Our target is a DUF3806 domain-containing protein from Eubacteriales, or possibly one domain of it. The site is broad and mostly helical, with hydrophobic patches set among charged side chains and an exposed strand edge.

Here is the target: MDRLERIFKEASLRAVIFSKKNLGINLDFTEESLGIVDEILEVFHRANEAEEVDDDRLLDLSMTFGGYLGEVISKNIGGDWEENDGKMIFLKVNEKKVLPLNIIYKRINIGERASVERWYNKFKEKL

And here is the starting minibinder, 74 residues long: DADKVALDWLRGRTKDKNPNGKPYSMLDLADPSELEILRKQLKEGKEKDDEILEELGDEDAIFEAFFKLFVIDN

Folding the sequences together gives this model.
């Protein structure tokens, strides 16, 4: 298994395990679960607004739930993780470069205006 | 309760632990070069947020702008 694929599959499993153990939420890699991910990330959004946050804690969170989003995309649409000449890490879906970590990061920083589920539905619509 | 869980994460107090007893983190799995790519990638996206939020007052227009940033045609 490719190094990036291993890292982000591990991240996706961490999201599932964390959600179950700490929130009592079952994530099942369905497209419908992204509405639940939005609910989880709303809690993180409120926490992020409440105090100064270490950038690496946000990066860890973005990798974890970005890995989950990437796995949902891969399982339901397809795609492979790639790195572009040391400049960008992304999920390649057909001829498009998708940035799952950035999507999660934005949801946490901005809130529901950057809904993950809404993003996913629009992405599918444009395929 | 969920709020406390989220605060614990953001403060580095997650219950997930690696074999050495430290809190488990995805930052432990990636190479420093990969982490630096991701840090820059997320930071550059955040800088564009201020422009988007200041220039666009409409919530749908804001969403469309963010969508374009996260799906790159080739």
């Amino acid at each position: 298994m490719d190094r990036l694929e291993r890292i982000f599959k591990e991240a996706s499993l961490r999201a599932v395990i964390f959600s179950k153990k700490n929130l009592g939420i079952n994530l099942d890699f369905t497209e419908e679960s992204l509405g639940i991910v939005d609910e989880i990330l709303e809690v993180f959004h409120r926490a992020n607004e409440a105090e100064e946050v270490d950038d690496d804690r946000l990066l860890d969170l973005s990798m974890t739930f970005g890995g989950y989003l990437g796995e949902v995309i891969s399982k339901n649409i397809g795609g492979d993780w790639e790195e572009n000449d040391g400049k960008m890490i992304f999920l390649k879906v057909n001829e498009k470069k998708v940035l799952p970590l950035n999507i999660i990061y934005k949801r946490i920083n901005i809130g529901e205006r950057a809904s993950v589920e809404r993003w996913y539905n629009k992405f599918k619509e444009k395929l | 309760d969920a709020d406390k869980v989220a605060l614990d994460w953001l403060r580095g107090r997650t219950k997930d632990k690696n074999p050495n007893g430290k809190p488990y983190s995805m930052l432990d799995l990636a190479d420093p070069s990969e982490l630096e790519i991701l840090r820059k990638q997320l930071k550059e996206g955040k800088e564009k947020d201020d422009e988007i939020l200041e220039e666009l007052g409409d919530e749908d227009a804001i969403f469309e702008a963010f969508f374009k940033l996260f799906v790159i045609d080739n």

The binder meets the site with three helices, a long loop and a short closing strand. All the structures and outcomes we will see are computed predictions, and none has been measured in an experiment. Each step begins from the best design so far and is compared with it.

## Step 1: Tyr24Phe

With Tyr24Phe applied, binding is predicted to hold steady. This loop residue loses its hydrogen bond to the target's Glu10 but keeps its packing and backbone hydrogen bond with the target's Arg14. The hydroxyl therefore seems dispensable. We stay with the starting design.

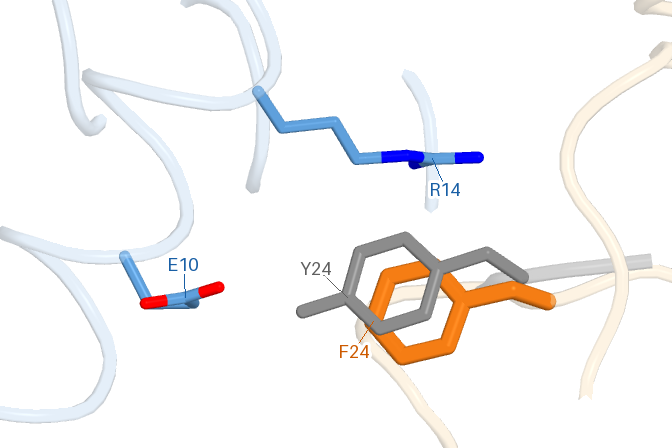
Tyr24Phe beside target Glu10 and Arg14, with the old side chain gray, the new one orange and target residues blue. Dashes in these pictures mark polar contacts in a single prediction; the description keeps to bonds found in a majority of the models.

## Step 2: Leu38Ile + Glu59Asp

The interface with Leu38Ile + Glu59Asp is likely on a par with the best design so far. In helix 2, isoleucine keeps leucine's contacts with the target's Met63, Ile89 and Leu101 and adds Leu59. In helix 3, aspartate still pairs with the target's Arg113. Both changes preserve the chemistry, and neither is kept.

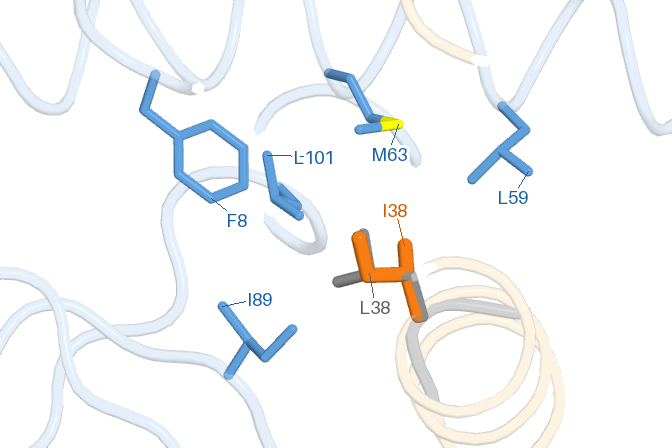
Leu38Ile among target Phe8, Leu59, Met63, Ile89 and Leu101.

## Step 3: Phe67Arg

What Phe67Arg does to predicted binding is strengthen it. In helix 3, phenylalanine lies against the target's Trp119, Lys122, Phe123 and Lys126. Arginine touches only the two lysines and brings a like charge near Lys126, so these contacts don't explain the gain. We carry Arg67 forward.

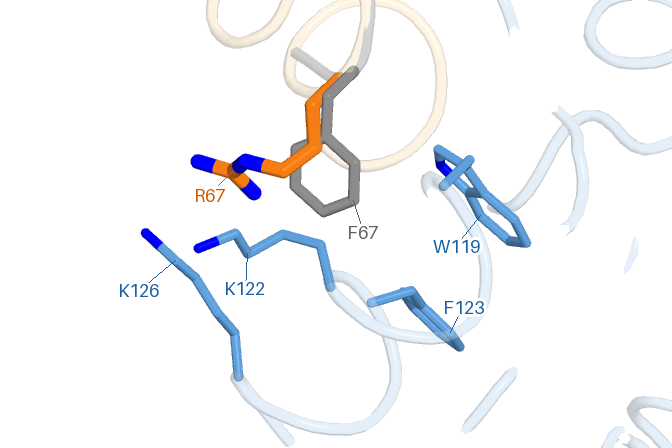
Phe67Arg beside target Trp119, Lys122, Phe123 and Lys126.

## Step 4: Leu10Glu

Leu10Glu is worth a look, because it severely impairs modelled binding. From helix 1, leucine nestles against the target's Phe44, Ala47 and Asn48. Glutamate gives that up, touching the target's Val53 and making a backbone hydrogen bond to its Arg57. A charge is probably costly on this largely hydrophobic patch. Leucine stays.

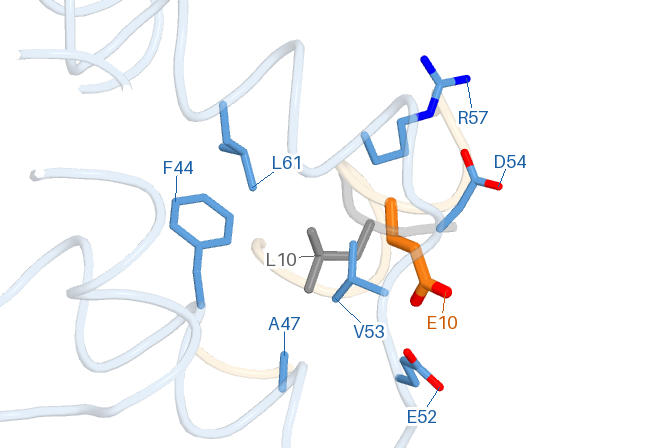
Leu10Glu near target Phe44, Ala47, Val53 and Arg57.

## Step 5: Asp31Glu + Glu34Asp

With Asp31Glu + Glu34Asp applied, binding is expected to weaken. Both original acids form salt bridges with the target's Arg3. Afterwards, the loop's Glu31 hardly reaches that arginine, while Asp34 in helix 2 keeps the bridge but no longer lies against it. Side-chain length seems to matter, though we can't separate the two changes. Both are dropped.

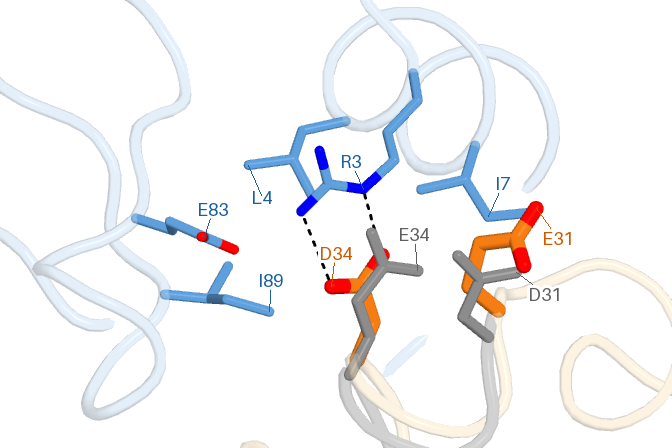
Asp31Glu + Glu34Asp around target Arg3, Glu83 and Ile89.

## Step 6: Phe70Asp

The interface with Phe70Asp is likely better than that of the best design so far. At the end of helix 3, phenylalanine contacts the target's Asn102, Ile103, Lys106 and Trp119. Aspartate stays against Ile103, forms a salt bridge with Lys106 and shows a backbone hydrogen bond to the target's Leu99. The charge pairing plausibly outweighs the lost packing. We keep Asp70.

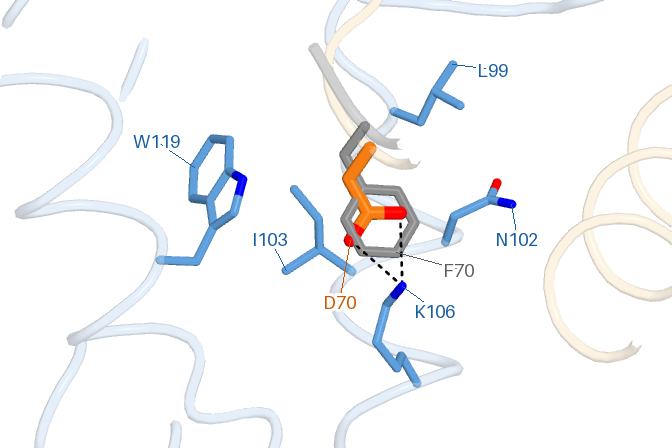
Phe70Asp among target Leu99, Asn102, Ile103, Lys106 and Trp119.

## Step 7: Trp9Phe

What Trp9Phe does to computed binding is leave it much as it is. The smaller ring in helix 1 still meets the target's Arg14, Phe18, Phe44, Asp60 and Leu61, trading Thr64 for packing and a backbone hydrogen bond with Arg57. Either aromatic appears to suit this pocket. The change is not adopted.

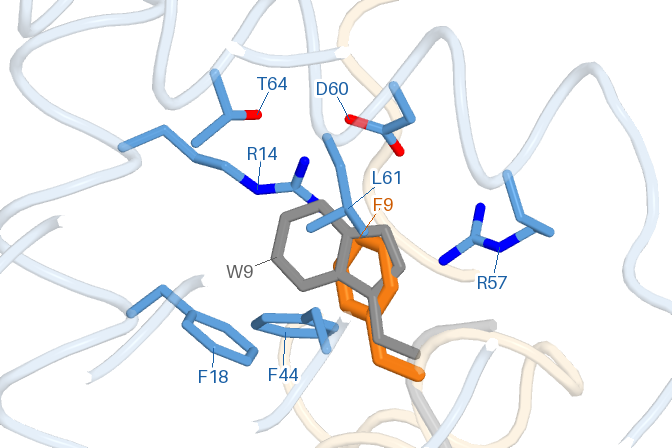
Trp9Phe among target Arg14, Phe18, Phe44, Arg57 and Thr64.

## Step 8: Phe66Asp

Phe66Asp deserves a look, because it sharply reduces predicted binding. This helix 3 ring covers the target's Lys106 and Ile110. Aspartate makes a salt bridge with the lysine but lets go of the isoleucine, and the binder's neighbouring Arg67 loses its packing too. The swap that helps at position 70 apparently removes a hydrophobic support here. Phenylalanine stays.

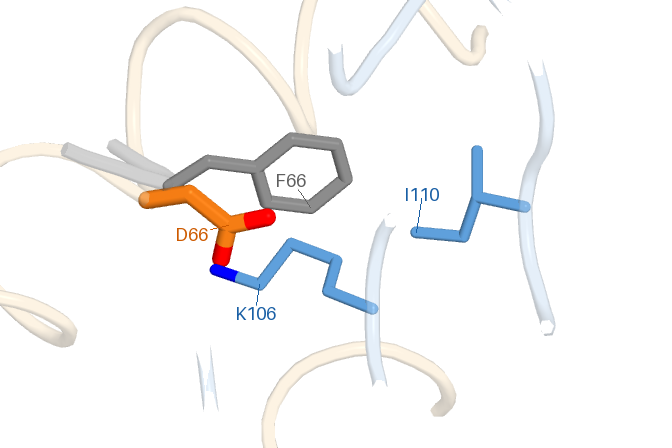
Phe66Asp beside target Lys106 and Ile110.

## Step 9: Asp73Glu

With Asp73Glu applied, modelled binding is maintained. Either acid on the binder's strand pairs with the target's Lys96, and glutamate's extra packing against it brings no evident benefit. We stay with aspartate.

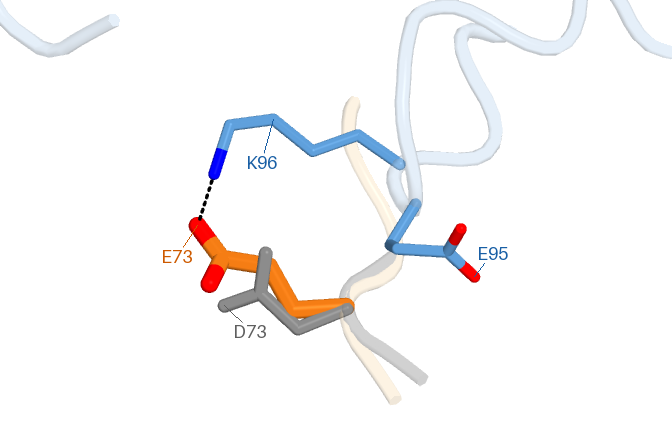
Asp73Glu beside target Glu95 and Lys96.

## Step 10: Leu53Phe

The interface with Leu53Phe is likely worse than that of the best design so far. Leucine in helix 2 rests on the target's Ile110, and phenylalanine also reaches its Arg113. The contacts alone don't explain the loss, though the ring may be an awkward fit. Leucine stays.

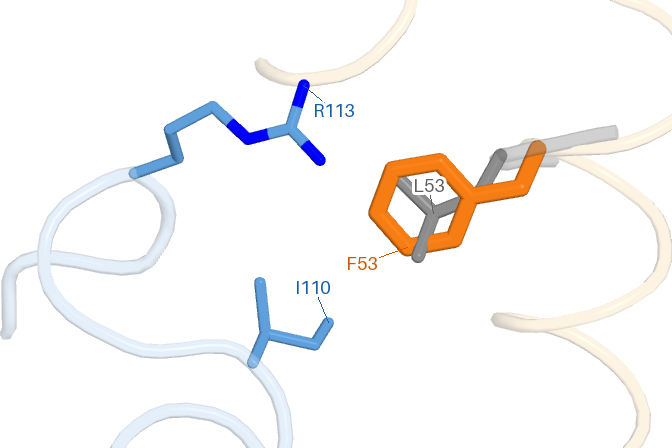
Leu53Phe beside target Ile110 and Arg113.

## Step 11: Leu38Phe

What Leu38Phe does to predicted binding is weaken it. The ring keeps leucine's contacts with the target's Met63, Ile89 and Leu101 and adds Phe8 and Leu59. Nearby, however, the binder's Gln41 loses a hydrogen bond to the target's Asn102, suggesting that the bulk nudges helix 2. We drop the change.

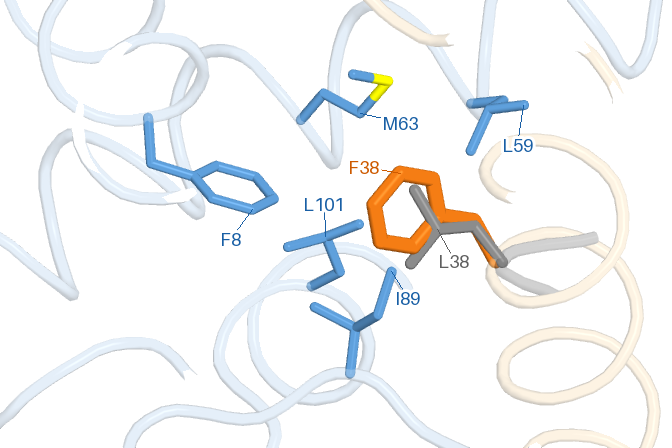
Leu38Phe among target Phe8, Leu59, Met63, Ile89 and Leu101.

## Step 12: Leu38Ile

Leu38Ile on its own is worth a look, because it hardly moves computed binding. As in step 2, isoleucine adds the target's Leu59 to leucine's contacts. This hydrophobic patch seems to accept either medium-sized aliphatic side chain more readily than a ring. Leucine remains.

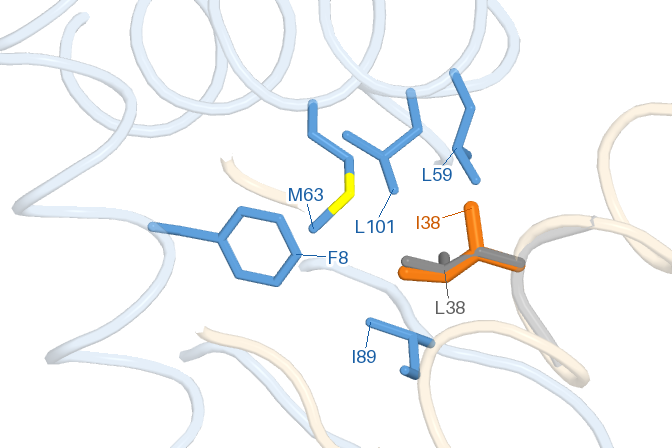
Leu38Ile with target Phe8, Leu59, Met63, Ile89 and Leu101.

## Step 13: Trp9Phe + Leu29Lys

With Trp9Phe + Leu29Lys applied, binding is predicted to improve. The binder's Phe9 occupies tryptophan's pocket much as in step 7. In the loop, leucine only leans on the target's Glu10, whereas lysine also forms a salt bridge with it. Since Trp9Phe alone is neutral, the lysine probably supplies the gain, although the two could cooperate. We carry both forward.

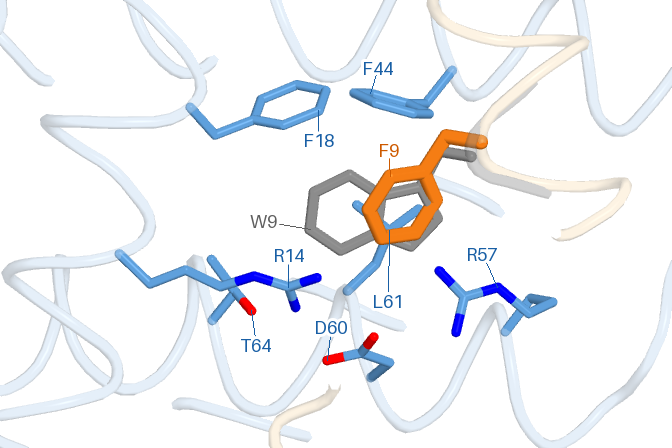
Trp9Phe among target Arg14, Phe18, Phe44, Arg57 and Leu61.

## Step 14: Ala2Gly + Lys29Glu

The interface with Ala2Gly + Lys29Glu is likely poorer than that of the best design so far. In helix 1, glycine only grazes the target's Val43, where alanine sits snugly. Glutamate replaces the salt bridge to the target's Glu10 with a like charge. Repulsion would fit the previous step, but glycine may contribute, as it also tends to loosen helices. Neither is kept.

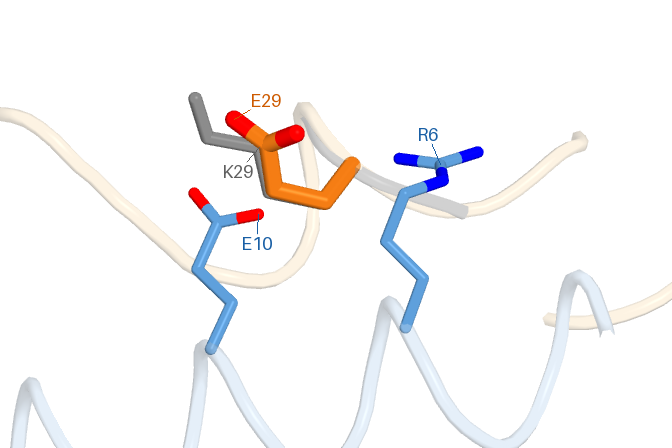
Lys29Glu beside target Arg6 and Glu10.

## Step 15: Lys46Ala + Leu53Tyr

What Lys46Ala + Leu53Tyr does to modelled binding is weaken it greatly. In helix 2, alanine still touches the target's Tyr105, as lysine does, while tyrosine keeps the target's Ile110 and adds Arg113. This echoes the ring in step 10, but the contacts don't account for so large a loss, and either change could contribute. We drop both.

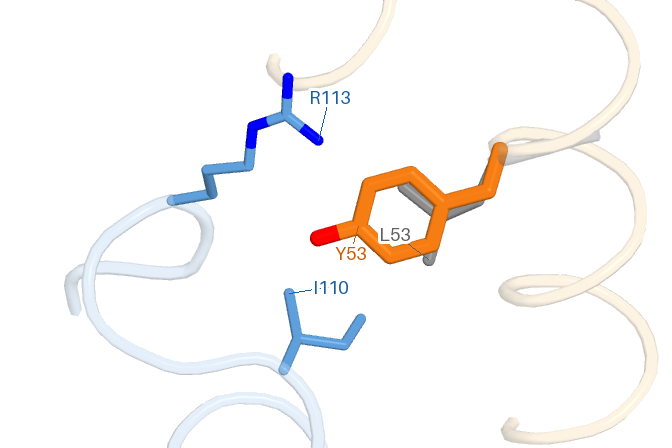
Leu53Tyr beside target Ile110 and Arg113.

## Step 16: Glu64Gln

Glu64Gln merits a look, because it leaves predicted binding about the same. The helix 3 glutamate only brushes the target's Lys126, and glutamine makes no lasting contact, so there seems little to lose. Glutamate stays.

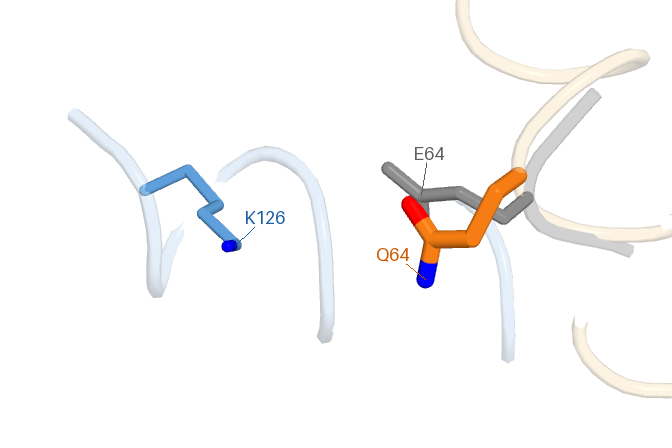
Glu64Gln near target Lys126.

## Step 17: Phe9Lys + Phe63Asp

With Phe9Lys + Phe63Asp applied, binding is expected to fall steeply. Lysine abandons the pocket around the target's Phe18, Phe44 and Leu61 and just skims its Asn22. In helix 3, aspartate replaces packing against the target's Arg118, Trp119 and Lys122 with a salt bridge to Arg118. Other helix 1 contacts loosen too. Lost aromatic packing is the probable cause, though we can't apportion it between the positions. Neither change is kept.

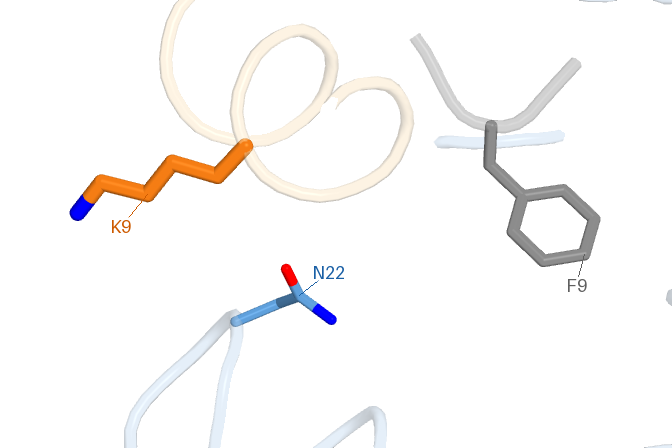
Phe9Lys near target Asn22, with the old binder laid onto the new pose.

## The resulting design

The best design overall comes from step 13 and carries Trp9Phe + Leu29Lys + Phe67Arg + Phe70Asp. It is predicted to bind far better than the start, and its interface is modelled with confidence.

Here is its sequence: DADKVALDFLRGRTKDKNPNGKPYSMLDKADPSELEILRKQLKEGKEKDDEILEELGDEDAIFEAFRKLDVIDN

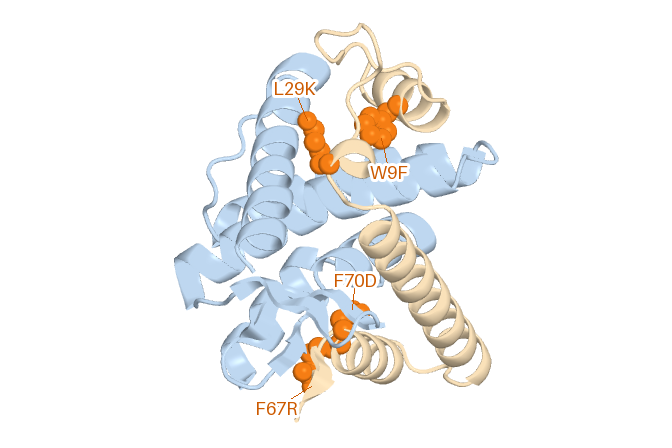
The whole final complex, with the target pale blue, the binder pale orange and side chains that differ from the start as orange spheres.

## What this target wants

The predictions favor hydrophobic anchors on all three binder helices. That means an aromatic at position 9 and leucine at 10, leucine or isoleucine at 38 and leucine at 53, and phenylalanine at 66 and probably 63. The binder's Met26, Gln41 and closing strand also sit in the interface, but we have little evidence on alternatives there.

Around those anchors, the predictions favor complementary charges: lysine at 29 for the target's Glu10, aspartate at 70 for its Lys106, aspartate at 31 with glutamate at 34 for its Arg3, and either acid at 73 for its Lys96. Arginine is preferred to phenylalanine at 67, for reasons that remain unclear.

They disfavor rings at 38 and 53, and probably an acid at 29. Above all, they disfavor replacing a hydrophobic anchor with a charge, even when that charge finds a salt bridge.